# A minibinder for a flagellar FlbD family protein

The target is a flagellar FlbD family protein.

Target sequence: MWIRLTRADGNIVTINTDYLVSIQDHGDRTLIVHTCGELLVLESQLALFEALRLQPIDRDGPKRDRRAELH

Starting binder: SAPRPVSEREVRREFRRLLRRFERLFREEGGELELSEREVERVADEFLRGGYALGDEPSMREAFRRLIREMGKSEREFERALREFVRELAREAS

Co-folded model of the target and the binder:
């Protein structure tokens, strides 16, 4: 699914959660690693995981998990 | 802040707008690039599946660099247009 986030510099970014690799807590920021790079965002790790609960992201590989998340 | 869901339809519409803006900017910089409606839809679908983040300069640079390569254009030919286009995207995302 697609979500809009707020980068640490205040700019809006829109990402496809199917391509998330990891979500790491960095204190007052959250580090998002995706297949095309990294982003620091203002949204908390907890808020990101809650947004993903309909389509959970496995750290092993986003492609496999997209098809299996609804089982 | 909280993550805000966005429909795939809305994101596709945004990619289509970006493609037409890039086409216009590229031509203003003296390049030759003309995308049919069918080509725009195909490329927007490729962008949707490519894992590129809207409002992320490295993502957009890579997406459009790949497009220009696929269209048979040299990287030199589009470099200025691409640089200006990516700067415009960064301003709009804020």
């Amino acid at each position: 699914m697609w979500i809009r986030l707020t980068r640490a510099d205040g700019n809006i970014v829109t990402i496809n959660t199917d391509y998330l690799v990891s979500i790491q807590d960095h204190g007052d920021r959250t580090l998002i690693v995706h297949t095309c790079g990294e982003l620091l965002v203002l949204e908390s790790q907890l808020a990101l995981f809650e947004a993903l609960r309909l389509q959970p992201i496995d750290r092993d590989g986003p492609k496999r998990d997209r098809r299996a998340e609804l089982h | 802040s909280a993550p805000r869901p966005v429909s795939e339809r809305e994101v596709r519409r945004e990619f289509r707008r970006l493609l037409r803006r890039f086409e216009r900017l590229f031509r203003e910089e003296g390049g030759e690039l003309e995308l049919s409606e069918r080509e725009v839809e195909r490329v927007a679908d490729e962008f949707l599946r490519g894992g590129y983040a809207l409002g992320d300069e490295p993502s957009m640079r890579e997406a459009f660099r790949r497009l220009i390569r696929e269209m048979g254009k040299s990287e030199r030919e589009f470099e200025r247009a691409l640089r200006e286009f990516v700067r415009e995207l960064a301003r709009e995302a804020s």

Every structure and binding outcome described here comes from computation, not experiment.

## Around target R4 and W2

Round 1 tested E14Y+R49A+G51S+A93E, and the modelled interaction got weaker, so the starting design remained the reference. Binder E14 and E10 both lost their salt bridges to target R4. The hydrogen bond from binder position 49 to target Y19 survived because it used the backbone, while binder S51 gained one to target T35. No single mutation could be blamed.

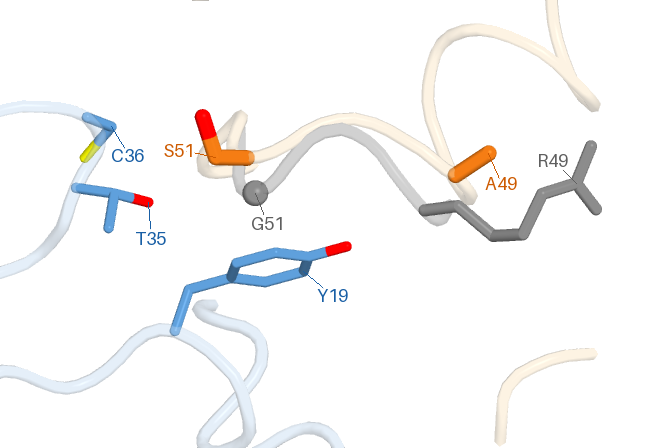
Binder G51S and R49A with target Y19, T35 and C36; old side chains are gray, new ones orange and target residues blue. The close-ups each come from a single predicted structure, whose polar contacts are dashed; some don't hold up in repeat predictions, and the text doesn't count them.

In round 2, V6F+E8D+A90V+A93G gave a much poorer predicted binder. Binder F6 kept valine's backbone hydrogen bond to target W2 but lost its packing against target I3, and binder P3 lost some contacts. The bulkier ring may have displaced the N-terminal loop, outweighing a new hydrogen bond from binder D8 to target W2.

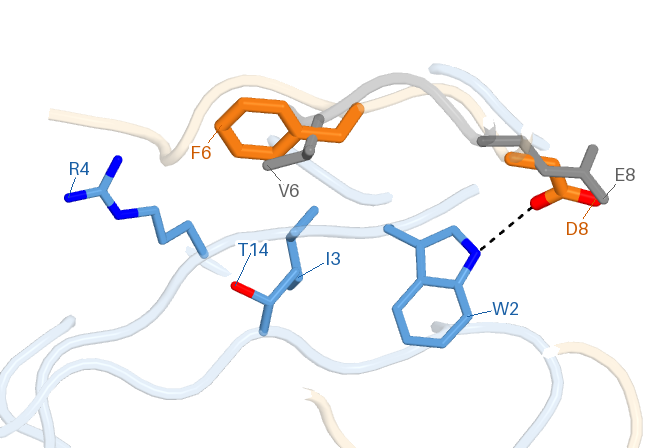
Binder V6F and E8D with target W2, I3, R4 and T14.

R4E+P5I+L82F, in round 3, left predicted binding about the same and was not kept. Reversing the charge at binder position 4 added a salt bridge to target R4, and binder I5 reached target M1. Losses at target E43 and I3 may have offset these gains. Binder F82 made no lasting contact.

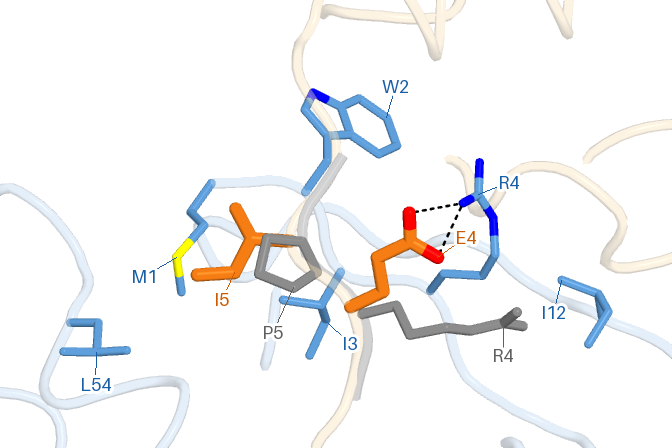
Binder R4E and P5I with target M1, W2, I3, R4 and L54.

Round 4 brought R4E+P5I+E29Q+G55N, which performed like the reference in silico and was also set aside. The same salt bridge and packing on target M1 appeared, again with losses nearby. Binder N55 preserved glycine's backbone hydrogen bond to target R7.

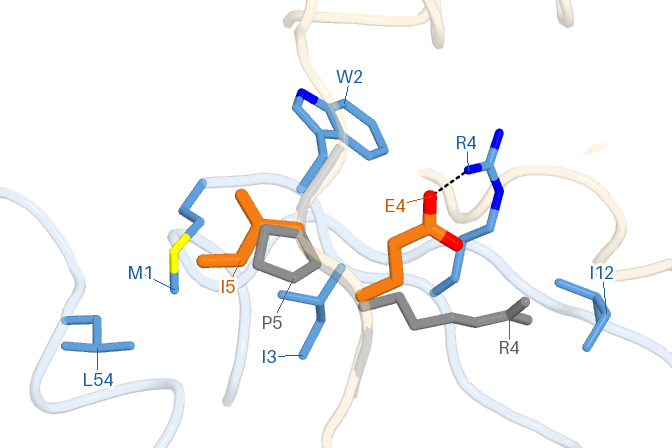
Binder R4E and P5I beside target M1, W2, I3 and R4.

R4L+V6G+L48G+A53L was predicted to impair binding severely in round 5. The complex could not be modelled reliably, so the new contacts were unknown. Binder V6 and L48 had both rested against target W2, and glycines there plausibly removed hydrophobic cover while making the backbone more flexible.

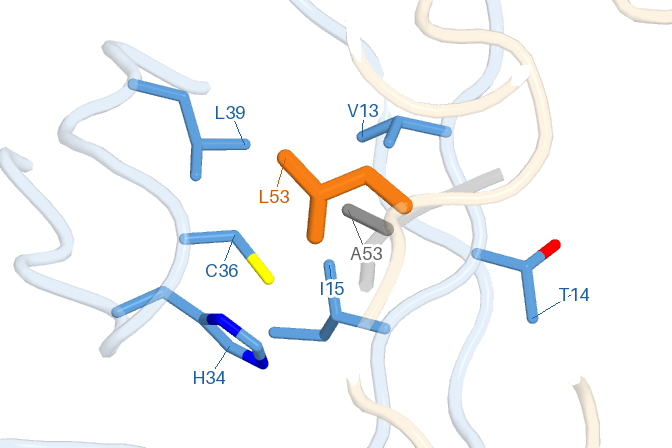
Binder A53L with target V13, T14, I15, H34 and C36.

## The binder's termini and central loop

In round 6, P3A+E8R+S59H+A90S underperformed in silico. Binder P3 had sat in a largely hydrophobic patch formed by target I3, L5, E43, A47, L48 and A51. Alanine reached only target L48 and was probably too small to fill the site. New packing of binder H59 on target C36 did not make up the difference.

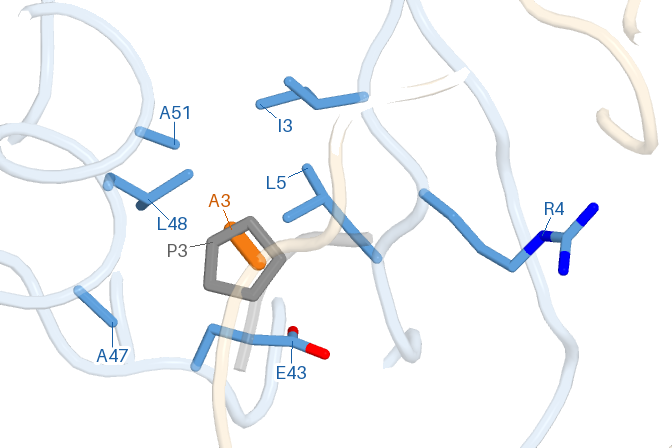
Binder P3A with target I3, L5, E43, A47, L48 and A51.

With S1M+P5I+E8D+L54V, round 7 yielded a poorer predicted binder. Binder M1 touched target E43, as serine had. Binder V54 retained the backbone hydrogen bond to target T14 but lost leucine's packing there, suggesting that side-chain reach mattered. Binder F15 also came away from target W2.

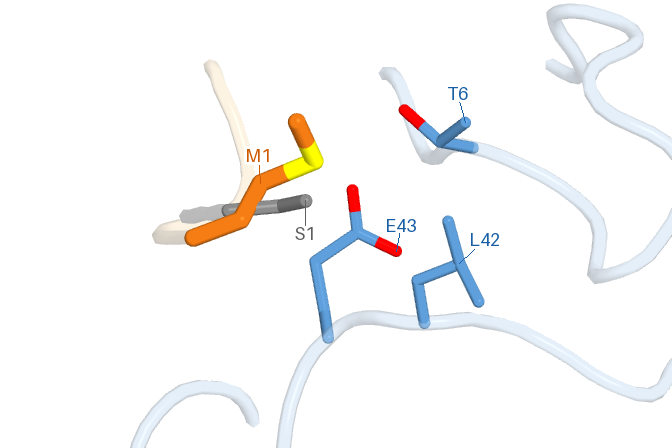
Binder S1M with target T6, L42 and E43.

Round 8 introduced V6F+V11M+G51I+S94H, and the modelled interaction became far weaker. No trustworthy complex emerged. Binder V6 and V11 had both packed against target W2, so enlarging them may have crowded it. Isoleucine could also have strained the binder loop at position 51.

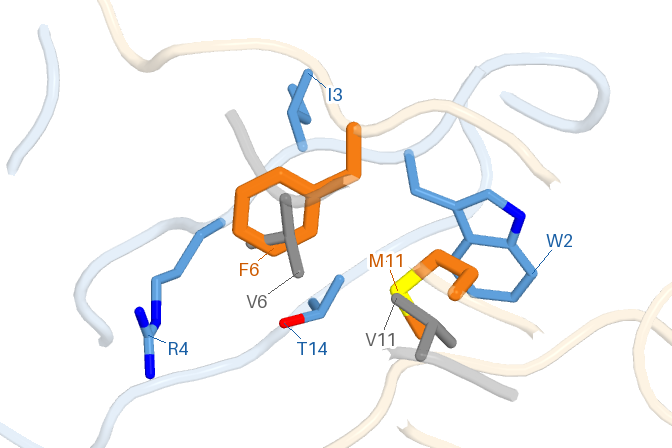
Binder V6F and V11M with target W2, I3, R4 and T14.

E10Y+E14D+S94Q made little difference to predicted binding in round 9 and was dropped. Both salt bridges from the binder's first helix to target R4 vanished, while binder G51 gained a backbone hydrogen bond to target T35 and binder A53 packed on target I15. Those bridges therefore seemed replaceable, and their loss alone might not explain round 1.

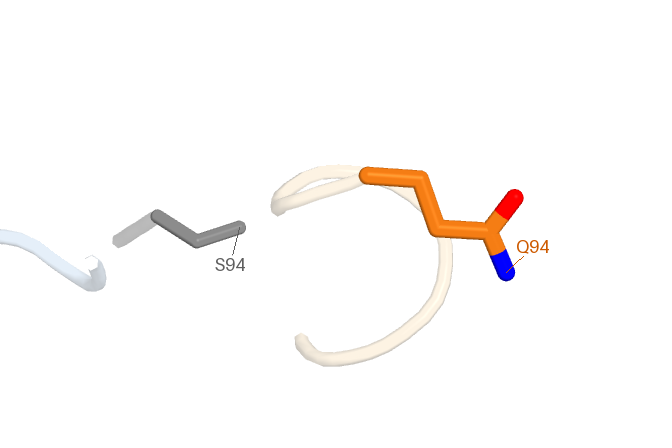
Binder S94Q, with the old binder laid onto the new pose and no target residue near enough to draw.

For P3L+V11I+A93E in round 10, the modelled interaction held steady, and the reference stayed. Binder L3 covered most of the hydrophobic patch, missing target I3, and binder I11 reached target T14 as well as W2. Aliphatic replacements appeared tolerable, although the backbone hydrogen bond between binder R4 and target R4 was lost.

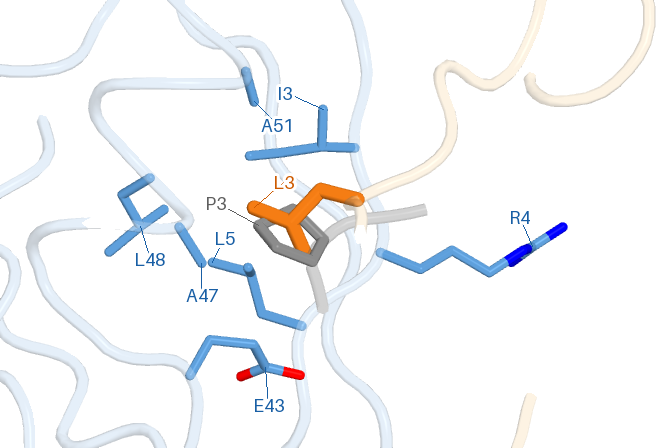
Binder P3L with target I3, L5, E43, A47, L48 and A51.

Round 11, R4N+E10H+L48A+A53V, matched the reference in silico without replacing it. Binder H10 formed a hydrogen bond to target R4 in place of the salt bridge. Binder A48 gave up packing on target W2 but bonded to it through the backbone. Binder V53 settled against target V13, I15 and C36, perhaps compensating.

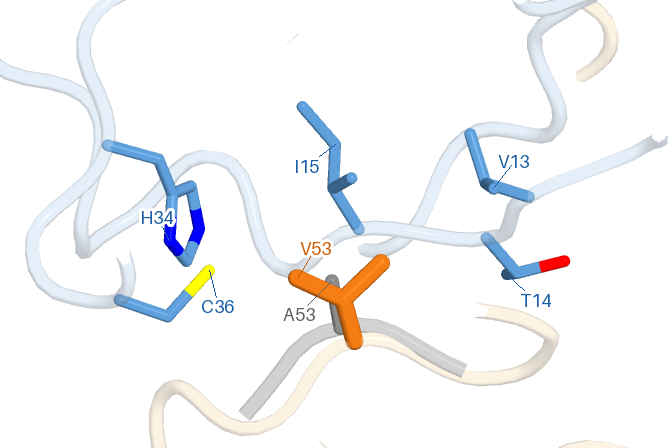
Binder A53V with target V13, T14, I15, H34 and C36.

## The hydrophobic patch and the target's strands

In round 12, P3V+R4E+P5I+E32R gave a better predicted binder, which became the reference. Binder V3 kept proline's packing partners, E4 formed the salt bridge to target R4, and I5 packed on target M1 and L54. Binder G51 also gained backbone hydrogen bonds to target T35 and C36.

R4E+P5I had brought no net gain in rounds 3 and 4, so valine may have helped seat the loop. That remained an inference, since E32R came with it, although binder R32 made no lasting contact.

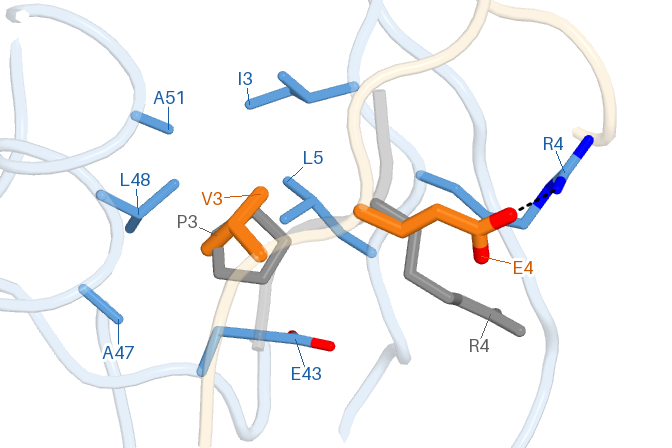
Binder P3V and R4E with target I3, R4, L5, E43, A47, L48 and A51.

V3W+V6F+G55V, tried on the new reference in round 13, greatly weakened the modelled interaction. With no reliable complex to inspect, the cause was uncertain. Tryptophan may have been too large for the patch that binder V3 had occupied, and V6F had already accompanied large predicted losses.

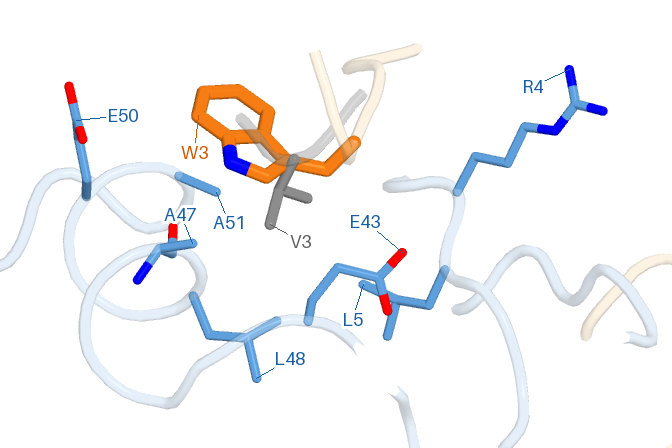
Binder V3W with target L5, E43, A47, L48 and A51.

Round 14 combined V11K+L54Y+A93I and underperformed badly in silico. Again the binder could not be placed with confidence. Lysine put a charge where binder V11 had made nonpolar contact with target W2, and tyrosine may not have fitted where binder L54 had lain against target T14.

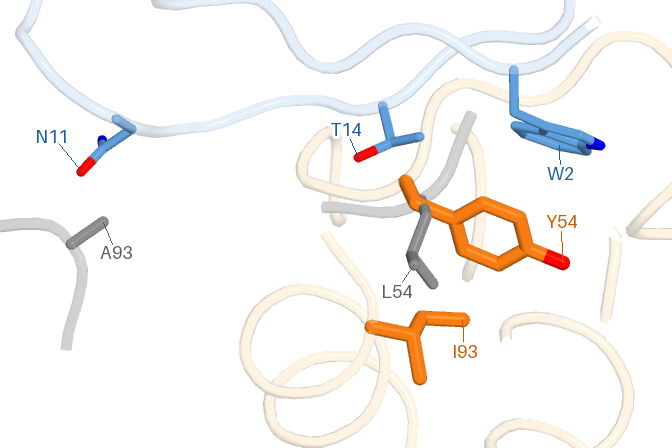
Binder L54Y and A93I with target W2, N11 and T14.

In round 15, E8D+V11I+L54Q produced a far poorer predicted binder, whose position on the target was uncertain. V11I had been tolerated in round 10, which cast suspicion on the other mutations. Polar glutamine might have replaced binder L54's packing on target T14 poorly, but E8D had also appeared only in weaker predicted binders.

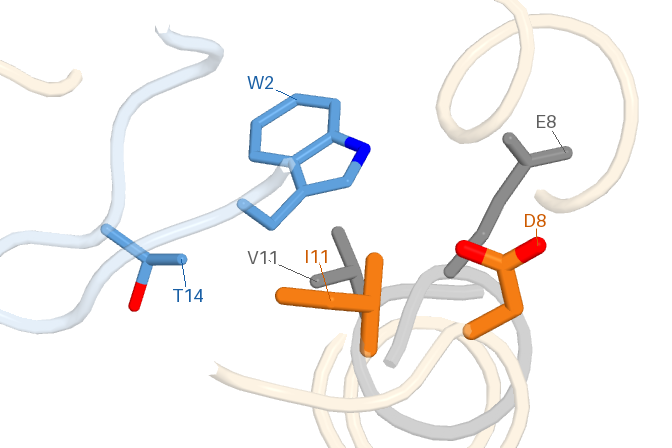
Binder V11I and E8D with target W2 and T14.

## The binder's loops and helices

Round 16 tested V3Y+I5M+G51N, and predicted binding fell sharply. Binder Y3 touched only target A51, leaving most of the patch, and binder M5 kept target M1 but lost target L54. Binder N51 bonded to target T35 but lost glycine's backbone pairing with target C36. A new salt bridge from binder E57 to target R7 did not rescue the design.

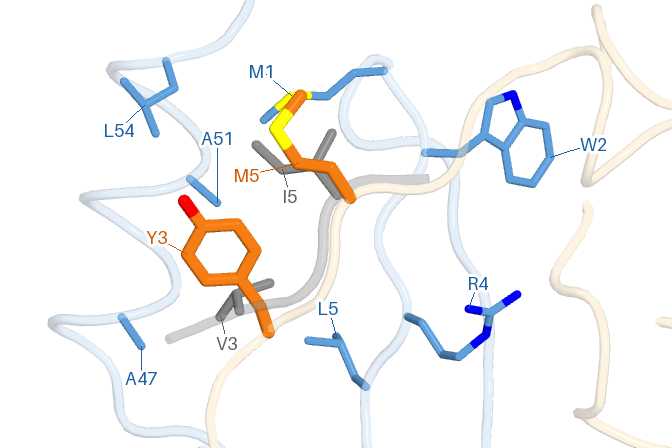
Binder V3Y and I5M with target M1, L5, A47, A51 and L54.

I5H+V6F+G51I+Y52L made the modelled interaction much weaker in round 17. Binder H5 and F6 kept their predecessors' contacts. Binder I51, however, packed on target W2 and gave up the backbone bonds to target T35 and C36, while binder R49 lost its bond to target Y19. The central loop had probably shifted, even though binder L52 gained packing around target C36.

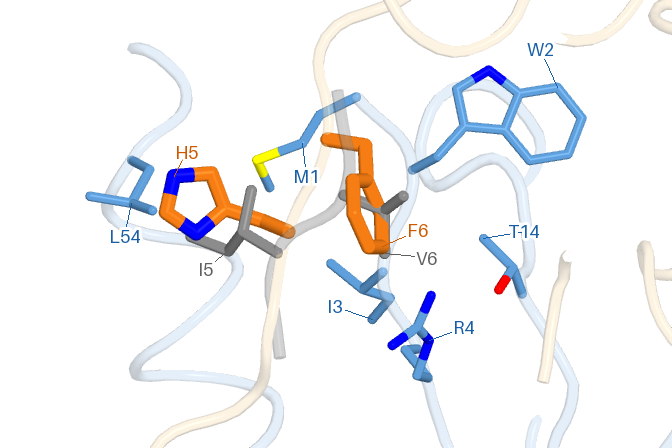
Binder V6F and I5H with target M1, W2, I3, R4 and L54.

In round 18, V3F+E8R+E10K+A93V was predicted to impair binding heavily. Binder F3 lost target L5, E43 and L48, again suggesting that a ring fitted the patch poorly. Binder K10 replaced a salt bridge with a positive charge near target R4, likely adding repulsion.

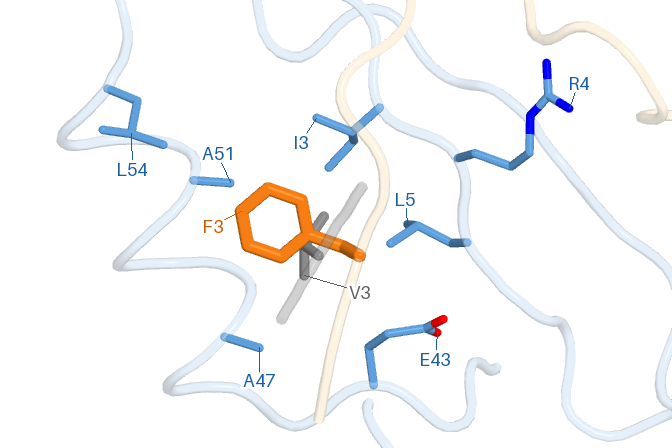
Binder V3F with target I3, L5, E43, A47 and A51.

Round 19 brought A2P+A63V+V86L, which outperformed the reference in silico and was kept. None of these binder residues made lasting contact with the target, yet binder F47 now packed on target W2 and binder A53 on target I15. Proline may have stiffened the N-terminus, or the larger helical side chains adjusted the fold, but the contacts did not reveal the cause.

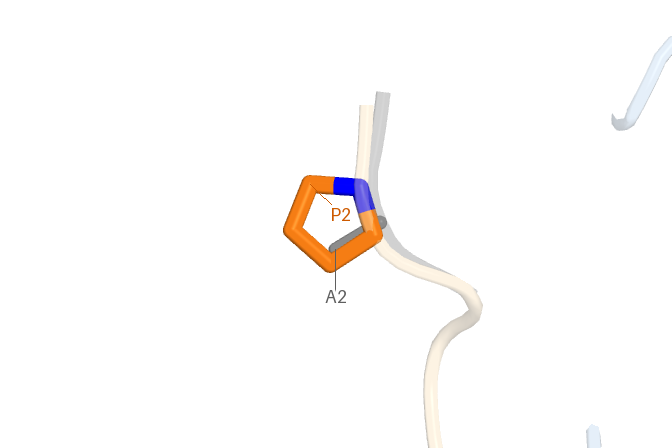
Binder A2P, with no target residue near enough to draw.

## The interface as a whole

The best design came from round 19 and carried A2P+P3V+R4E+P5I+E32R+A63V+V86L. It was a far better predicted binder than the starting design, with a confidently modelled interface.

Final binder: SPVEIVSEREVRREFRRLLRRFERLFREEGGRLELSEREVERVADEFLRGGYALGDEPSMREVFRRLIREMGKSEREFERALREFLRELAREAS

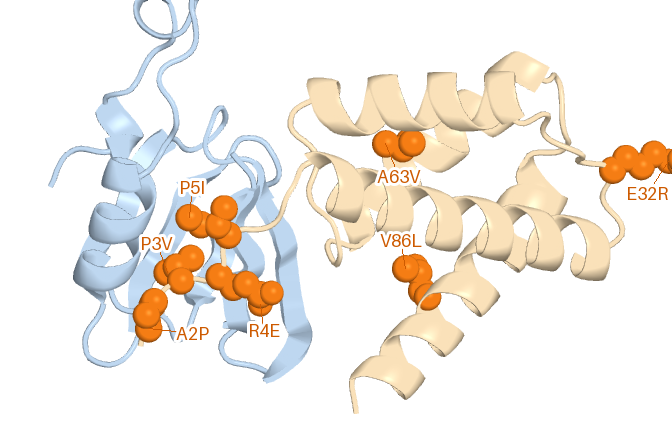
The final complex, with the target pale blue, the binder pale orange and side chains that differ from the start as orange spheres.

The predictions favor an N-terminal binder loop that pairs with the target's first strand through the backbone at positions 4 and 6. Binder position 3 suits a medium-sized aliphatic residue such as valine, which fills the patch around target L5, A47 and L48. Isoleucine at binder position 5 covers target M1 and L54.

Target W2 favors nonpolar neighbors, supplied by binder V6, V11, F47 and L48. Target R4 suits glutamates at binder positions 4, 10 and 14, though not all seem essential. In the central loop, the predictions favor glycine at 51 for backbone bonding to target T35, a small hydrophobic residue at 53 for target I15 and C36, and leucine at 54 against target T14.

They argue against alanine or aromatic rings at binder position 3, phenylalanine or glycine at 6, lysine at 10 or 11, and replacing G51 or L54. These preferences are inferences, because every round changed several residues at once.